The target is an XRE family transcriptional regulator from Enhydrobacter aerosaccus.

Target sequence: MDMRKLVGRNVRRIRLKKGLTQEKLVDISGFSQQYISGLEQGNRNPTVVTVYEIANALGVSHLDLLRPPKRR

Starting nanobody, numbered sequentially rather than by an antibody scheme: QVQLVESGGGLVQPGGRLRLSCAASGFTSSPDVMQWYRQSPGTERELVAAIQSLSGFPDYGDSVKGRFTISRDNAKTTVYLEMNSLKPEDTATYYCSARVGLTKYWGRGTQVTVSS

Folding the sequences together gives this model.
């Protein structure tokens, strides 16, 4: 399991579910466009604190960013 | 009452430098992130720089990377933007913002004009 890809997929999934563009997430979170794009692609290895900060910007728990997709 | 008050704007020649300050007060919870934005007439606001409260991680827009530095004091009540190598295209109203949870607060802005 590649945890970077898992986090990136969860960030993208939750962002899209909330109707947010990457540009809007940049605005809300304060992370750059390069950082957000790389994060969603699984090209960043965020710290635990950064995962928490992104989750807060999305209005979800950091646990939601670490969970595998539910099967079914 | 939440207040964000910017200062340090002004008129400066190309290649010059300025330091903007943003004094934050009236917050019952510490902001999660503090940010600098800028806007020229007829354009949308653009994110210039941000600093995360918990990690201290700074991030920058591409157009200012390497020239601008965001920082804040140890009490985390004042945020600074050090602007070096200023260009005419940096001319804008600069706004401080802070986010607490999902609520964003804004200052009134300070003008920066880069012109001969």
């Amino acid at each position: 399991m590649d945890m970077r890809k898992l986090v990136g997929r969860n960030v993208r999934r939750i962002r899209l579910k909330k109707g947010l563009t990457q540009e809007k997430l940049v605005d809300i979170s304060g992370f750059s466009q390069q950082y957000i794009s790389g994060l969603e692609q699984g090209n960043r290895n965020p710290t635990v604190v950064t995962v928490y900060e992104i989750a807060n910007a999305l209005g979800v728990s950091h646990l939601d960013l670490l969970r595998p997709p539910k099967r079914r | 009452q939440v207040q964000l008050v910017e200062s340090g704007g002004g008129l400066v020649q190309p290649g010059g430098r300025l330091r903007l300050s943003c004094a934050a007060s009236g917050f019952t919870s510490s902001p999660d992130v503090m940010q600098w934005y800028r806007q020229s007439p007829g354009t949308e606001r653009e994110l210039v720089a941000a600093i995360q409260s918990l990690s201290g991680f700074p991030d920058y827009g591409d157009s200012v990377k390497g020239r601008f530095t965001i920082s804040r004091d140890n009490a985390k009540t004042t945020v600074y933007l050090e602007m070096n190598s200023l260009k005419p295209e940096d001319t804008a109203t600069y706004y401080c913002s802070a986010r607490v949870g999902l609520t964003k607060y804004w200052g009134r802005g300070t003008q920066v004009t880069v012109s001969s």

All structures and outcomes here are computed predictions, not laboratory measurements.

## Round 1: Position 102

Leu102, in the binder's CDR3 loop, rests against target Gly59. What does glutamine in place of Leu102 do?

Prediction: The design ranks better and becomes the parent, the basis for further mutations. Gln102 hydrogen-bonds to the backbone of target Asn56, and binder Phe57 gains contact with target Tyr35. An amide may suit the exposed backbone near this helix end.

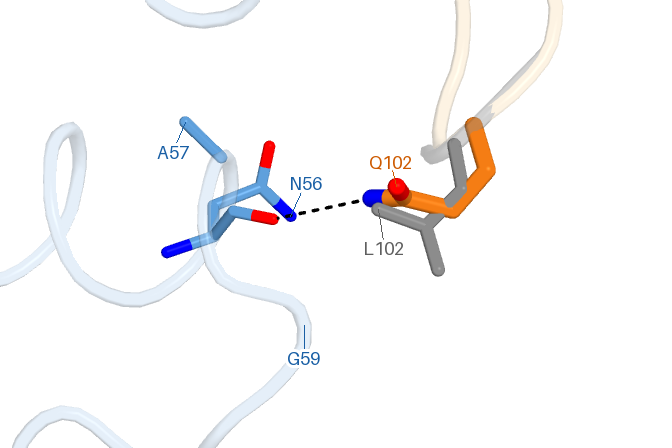
Glutamine in place of Leu102 near Asn56, Ala57 and Gly59, with the old side chain gray, the new one orange and target residues blue. Throughout, dashed lines are the polar contacts of just the one model drawn; the text goes by what most predictions agree on, which may be fewer bonds.

## Round 2: Positions 32, 57 and 59

Binder Asp32 in CDR1 grazes target Asn56. In CDR2, Phe57 lies against target Phe31 and Tyr35, while Asp59 touches target Phe31 and hydrogen-bonds to Ser32. What follows from asparagine in place of Asp32, isoleucine in place of Phe57 and proline in place of Asp59?

Prediction: Predicted affinity decreases sharply, and the parent stays. No reliable complex emerges. Proline might distort the binder's backbone, but the three effects cannot be separated.

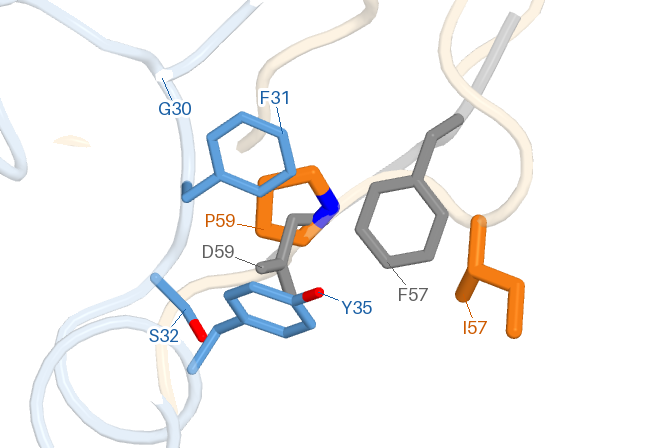
Proline in place of Asp59 and isoleucine in place of Phe57, overlaid on the parent's pose near target Phe31, Ser32 and Tyr35.

## Round 3: Position 102

Binder Gln102 bonds to the backbone of target Asn56. Does the shorter asparagine in place of Gln102 matter?

Prediction: The ranking is about the same, and glutamine is kept. Asn102 makes no lasting target contact, which suggests that the hydrogen bond is dispensable.

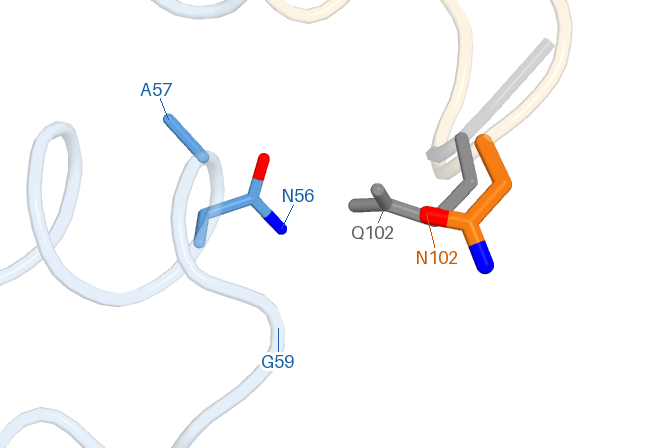
Asparagine in place of Gln102, beside target Asn56, Ala57 and Gly59.

## Round 4: Position 59

Binder Asp59 sits against target Phe31 and Ser32, hydrogen-bonding to the serine's backbone and side chain. How does alanine in place of Asp59 fare?

Prediction: Predicted affinity increases, and Ala59 is carried forward. It keeps the packing without the hydrogen bonds. Binder Gln102 gains a bond to the backbone of target Ala57, while binder Phe57, Lys65 and Arg99 lose their respective packing on target Tyr35, bond to Gln34 and packing on Ile28. Stripping water from a carboxylate beside Phe31 may have cost more than its bonds repaid.

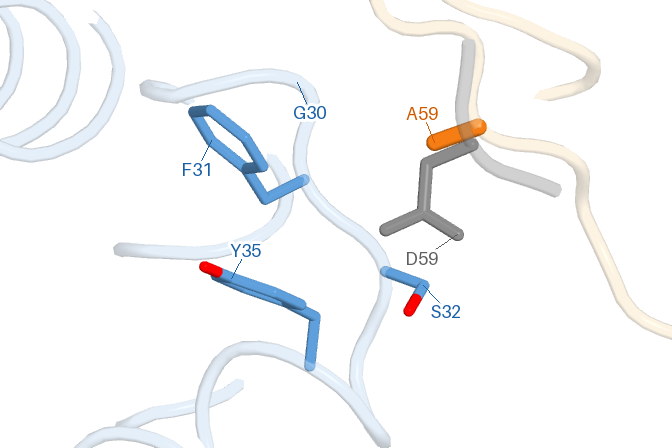
Alanine in place of Asp59, beside target Gly30, Phe31, Ser32 and Tyr35.

## Round 5: Position 102

Binder Gln102 now bonds to the backbone of target Asn56 and Ala57. What happens with leucine in place of Gln102, restoring the starting residue?

Prediction: Predicted affinity is essentially unchanged, so the parent stands. Leu102 again lies against target Gly59. Glutamine's earlier advantage does not show with Ala59 present, and the contacts do not explain why.

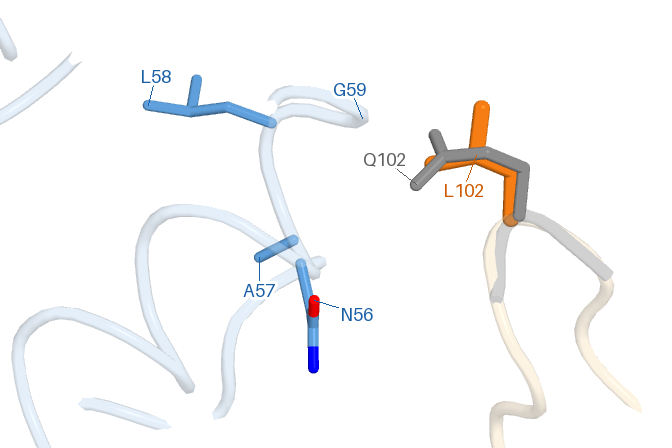
Leucine in place of Gln102, alongside target Asn56 through Gly59.

## Round 6: Position 52

Gln52, in the binder's CDR2, hydrogen-bonds to the backbone of target Ser29 and nestles against Phe31 and Glu53. What does arginine in place of Gln52 bring?

Prediction: The mutation is predicted to weaken binding and is dropped. Arg52 forms a salt bridge with target Glu53, still touches Phe31, and bonds to the backbone of Gly30 instead of Ser29. Binder Arg99 also gains a bond to target Asn56. These gains apparently cannot replace glutamine's fit at Ser29.

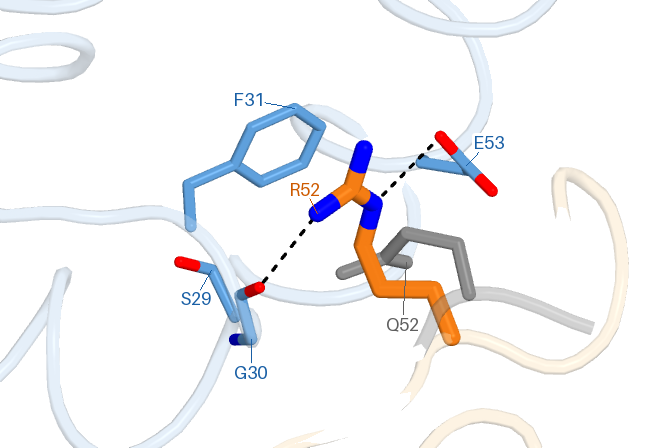
Arginine in place of Gln52, among target Ser29, Gly30, Phe31 and Glu53.

## Round 7: Position 32

Binder Asp32 only brushes target Asn56. What is the effect of serine in place of Asp32?

Prediction: The design ranks about level with the parent, which is retained. Binder Ser32 and Arg99 both gain hydrogen bonds to target Asn56, and Arg99 regains packing on target Ile28. The new bonds may merely replace similar ones to water.

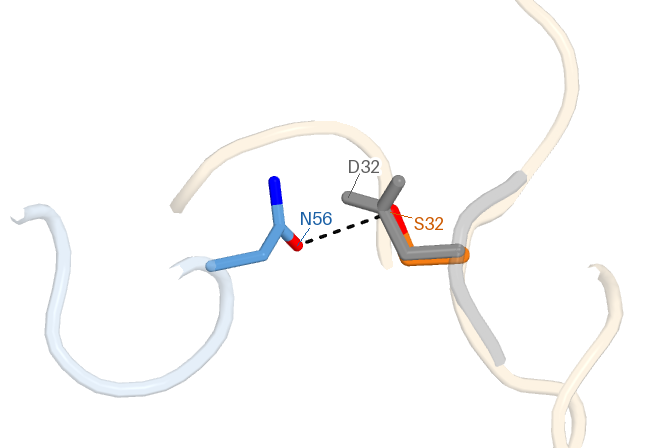
Serine in place of Asp32, next to target Asn56.

## Round 8: Position 99

Arg99, in the binder's CDR3, hydrogen-bonds to the backbone of target Ile28 and leans on Ala57. How does leucine in place of Arg99 compare?

Prediction: It ranks far worse and is discarded. The binder can no longer be placed with confidence. Leucine's side chain is shorter and cannot donate a hydrogen bond, so a lost anchor at target Ile28 is a likely cause.

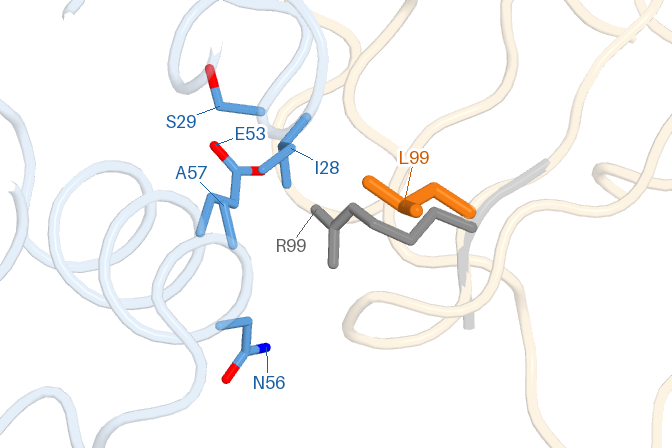
Leucine in place of Arg99, overlaid on the parent's pose near target Ile28, Asn56 and Ala57.

## Round 9: Position 52

Binder Gln52 bonds to the backbone of target Ser29 and touches Phe31 and Glu53. What about phenylalanine in place of Gln52?

Prediction: Binding is predicted to weaken greatly, so glutamine stays. The complex has no dependable arrangement. A rigid ring cannot bond to Ser29 as the amide does, and it may crowd the charged Glu53.

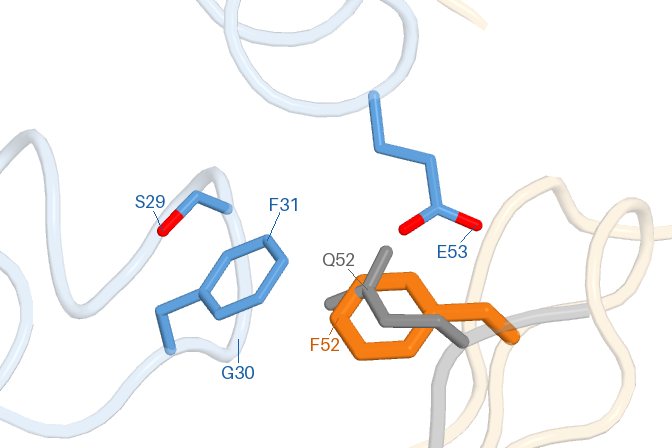
Phenylalanine in place of Gln52, with target Ser29, Gly30, Phe31 and Glu53.

## Round 10: Position 59

Binder Ala59 rests on target Phe31 and Ser32. Where does asparagine in place of Ala59 leave the design?

Prediction: Predicted affinity decreases steeply, and alanine remains. Asn59 touches target Phe31 and bonds to the backbone of Gly30 and Ser32, while binder Arg99 regains packing on target Ile28. As with aspartate, burying a polar group here may be costly, though the contacts do not explain so large a drop.

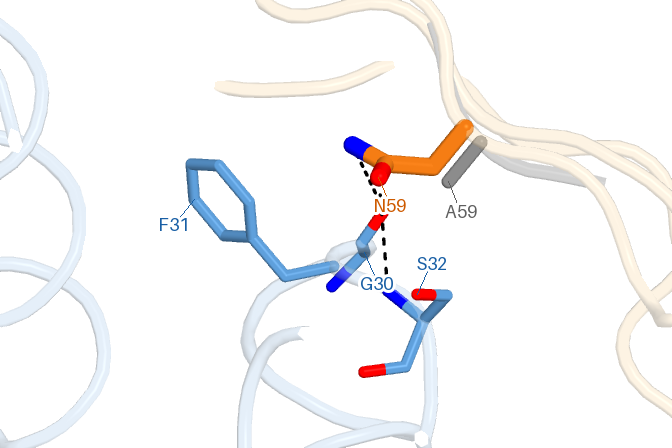
Asparagine in place of Ala59, beside target Gly30, Phe31 and Ser32.

## Round 11: Positions 55, 99 and 101

Binder Ser55 in CDR2 hydrogen-bonds to target Glu53 through both backbone and side chain. In CDR3, Arg99 engages target Ile28 and Ala57, and Gly101 skims target Asn56. What comes of arginine in place of Ser55, leucine in place of Arg99 and alanine in place of Gly101?

Prediction: The combination ranks far worse and is set aside, with no trustworthy bound structure. Leu99 alone did much the same in round 8, so little can be learned about its companions.

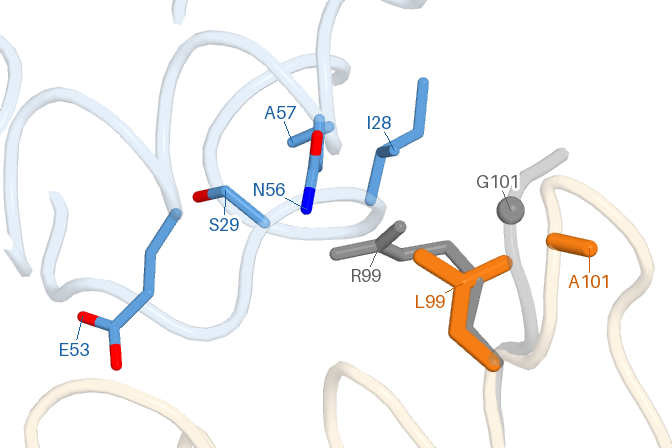
Leucine in place of Arg99 and alanine in place of Gly101, overlaid on the parent's pose near target Ile28, Asn56 and Ala57.

## Round 12: Positions 52, 55 and 104

Binder Gln52 and Ser55 bond to target Ser29 and Glu53 respectively. Lys104 in CDR3 forms a salt bridge with target Asp27 and bonds to its backbone. How do lysine in place of Gln52, threonine in place of Ser55 and arginine in place of Lys104 fare?

Prediction: Together they are predicted to weaken binding severely, and none is kept. The binder's placement is uncertain. Lys52 is a plausible cause given the other results at that position, but the two conservative mutations may contribute.

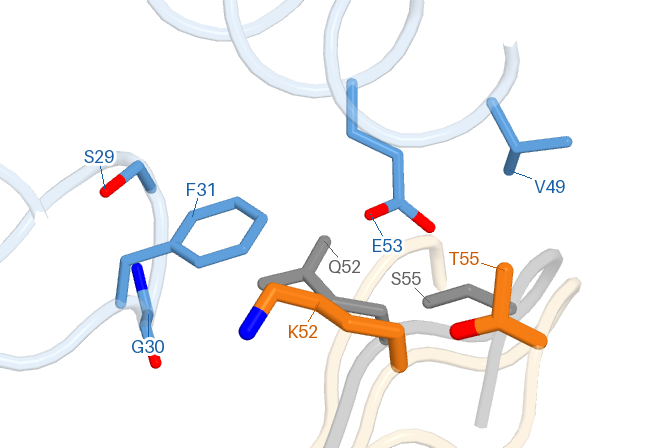
Lysine in place of Gln52 and threonine in place of Ser55, near target Ser29, Phe31, Val49 and Glu53.

## Round 13: Position 54

Leu54, in the binder's CDR2, lies against Val49 and Tyr52 on a target helix. What does threonine in place of Leu54 do?

Prediction: The design ranks worse, leaving the parent as it is. Thr54 touches Val49 but loses Tyr52. Binder Gln102 and Lys104 also lose their respective bonds to the backbone of target Ala57 and Asp27. Threonine is probably too short and polar to cover the tyrosine ring.

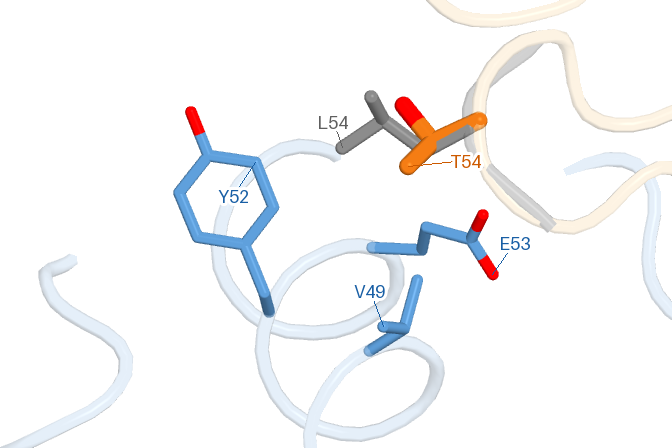
Threonine in place of Leu54, facing target Val49, Tyr52 and Glu53.

## Round 14: Positions 52, 100 and 102

Binder Gln52 meets target Ser29, Phe31 and Glu53. In CDR3, Val100 has no consistent partner, and Gln102 bonds to target Asn56 and Ala57. What results from phenylalanine in place of Gln52, glutamine in place of Val100 and asparagine in place of Gln102?

Prediction: There is a large decrease in predicted affinity, and the parent stays. No convincing complex is found. Phe52 could account for this by itself, as round 9 suggests.

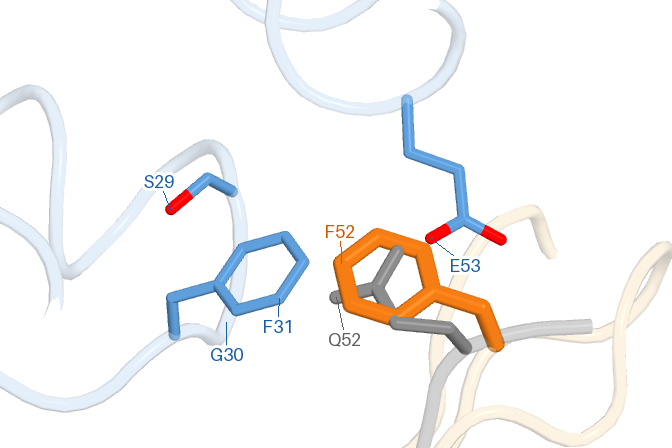
Phenylalanine in place of Gln52, near target Ser29, Gly30, Phe31 and Glu53.

## Round 15: Positions 32, 35 and 57

In the binder's CDR1, Asp32 grazes target Asn56 and Gln35 bonds to the backbone of target Asp27. Binder Phe57 touches target Phe31. What follows from valine in place of Asp32, leucine in place of Gln35 and lysine in place of Phe57?

Prediction: The set is predicted to strengthen binding and becomes the parent. Val32 packs against target Asn56, Leu35 only brushes target Asp27 and Gly30, and Lys57 lies along target Phe31 and Tyr35. Binder Arg99 gains a bond to target Asn56. Added packing, or a more positive binder facing an acidic site, may outweigh the lost bond, but no single mutation can be credited.

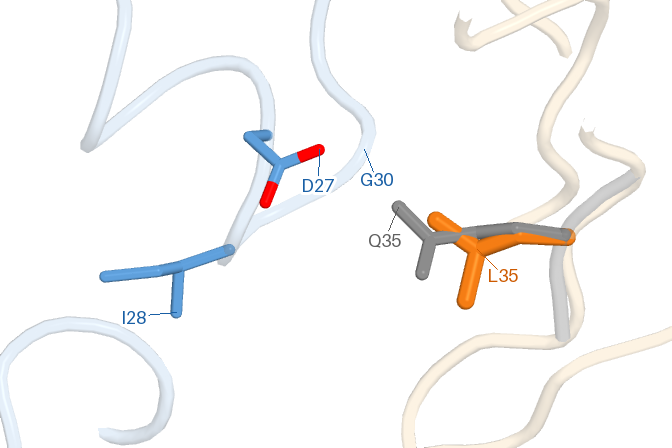
Leucine in place of Gln35, beside target Asp27, Ile28 and Gly30.

## Round 16: Position 99

Binder Arg99 now bonds to target Asn56 and the Ile28 backbone, and packs against Ile28 and Ala57. What happens with aspartate in place of Arg99?

Prediction: The variant ranks far worse and is not kept. Its position on the target is unresolved. Like leucine, aspartate lacks arginine's reach and hydrogen-bond donors, and its charge may also repel target Glu53.

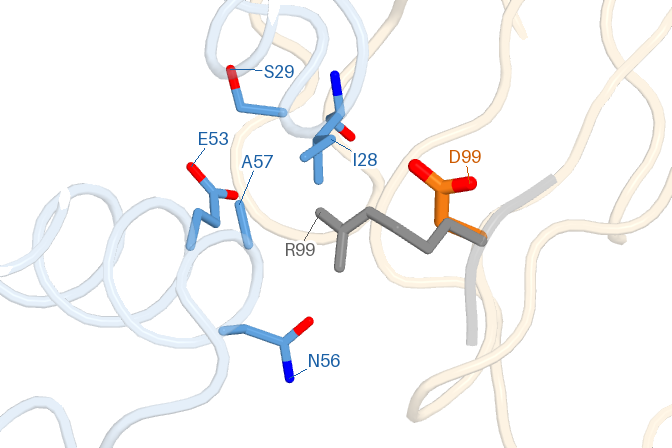
Aspartate in place of Arg99, overlaid on the parent's pose near target Ile28, Glu53, Asn56 and Ala57.

## Round 17: Position 102

Binder Gln102 bonds to the backbone of target Asn56 and Ala57 and touches Gly59. How does arginine in place of Gln102 compare?

Prediction: Predicted affinity decreases, so glutamine remains. Arg102 makes only glancing contact with target Leu58 and Gly59. Since asparagine and leucine could do without the backbone bonds, arginine's bulk or charge is the likelier problem.

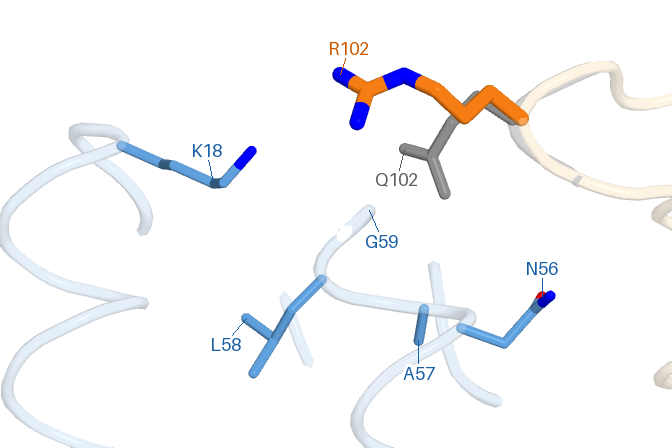
Arginine in place of Gln102, with target Lys18 and Asn56 through Gly59.

## Round 18: Position 54

In this parent, binder Leu54 rests on target Tyr52. What does tyrosine in place of Leu54 bring?

Prediction: The ranking hardly moves, and leucine is retained. Tyr54 packs against target Tyr52 and Glu53, and its backbone bonds to Glu53. Either large side chain seems able to cover Tyr52, which threonine did not.

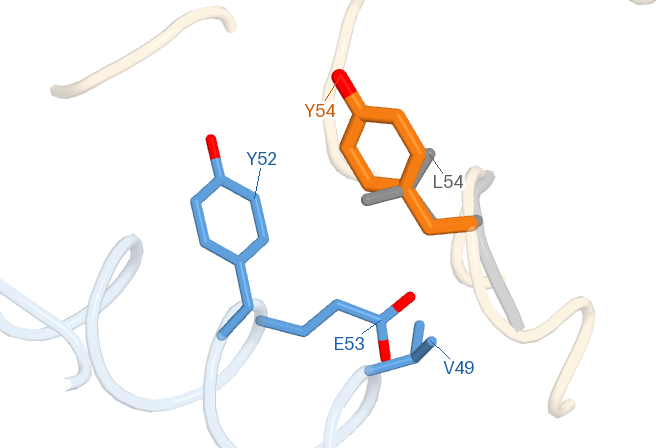
Tyrosine in place of Leu54, facing target Val49, Tyr52 and Glu53.

## Round 19: Position 52

Binder Gln52 still bonds to the backbone of target Ser29 and contacts Phe31 and Glu53. What is the effect of leucine in place of Gln52?

Prediction: Leucine is predicted to weaken binding greatly and is dropped. No reliable binding geometry emerges. Because the two side chains are similar in size, the result points to a need for glutamine's amide and shape.

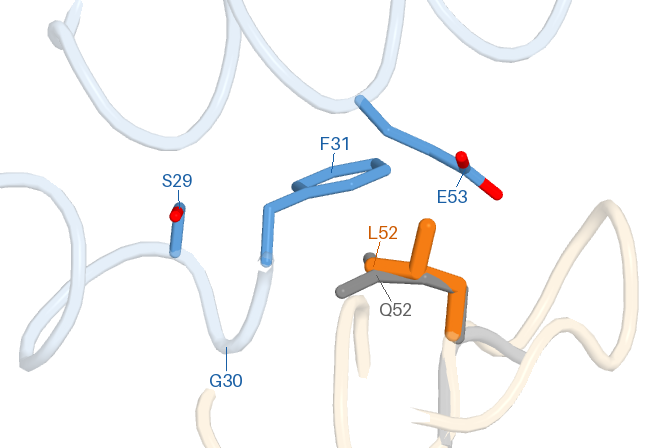
Leucine in place of Gln52, overlaid on the parent's pose near target Ser29, Gly30, Phe31 and Glu53.

## What the predictions favor

The best design comes from round 15. It carries Val32, Leu35, Lys57, Ala59 and Gln102, ranks far better than the start, and has a confidently predicted interface.

Final sequence: QVQLVESGGGLVQPGGRLRLSCAASGFTSSPVVMLWYRQSPGTERELVAAIQSLSGKPAYGDSVKGRFTISRDNAKTTVYLEMNSLKPEDTATYYCSARVGQTKYWGRGTQVTVSS

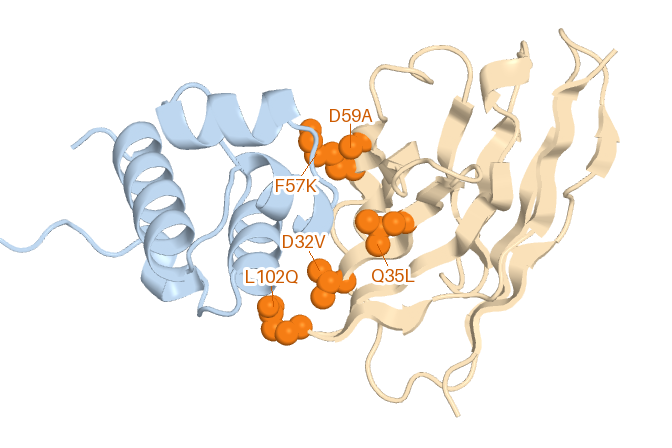
The whole final complex, with the target pale blue, the binder pale orange and side chains that differ from the start as orange spheres.

The predictions favor a binder that offers well-placed hydrogen bonds to the target's backbone from Asp27 to Ser29. Binder Gln52 and Arg99 appear central, since every replacement ranks worse, usually far worse. Binder Tyr37 and Lys104 hold target Asp27, binder Ser55 holds target Glu53, and binder Ala50 meets target Gly30, though none of these is tested alone.

Around this polar core, the predictions favor packing: a small alanine at binder position 59 against target Phe31 and Ser32, and leucine or tyrosine at 54 over target Tyr52. Binder Val32, Leu35 and Lys57 are supported as a group. Position 102 is more tolerant, accepting glutamine, asparagine or leucine depending on the parent.

They argue against hydrophobic residues or arginine at binder position 52, shorter side chains without donors at 99, aspartate or asparagine at 59, threonine at 54 and arginine at 102. An extra hydrogen bond or salt bridge is not, by itself, a reason to expect tighter binding to this target.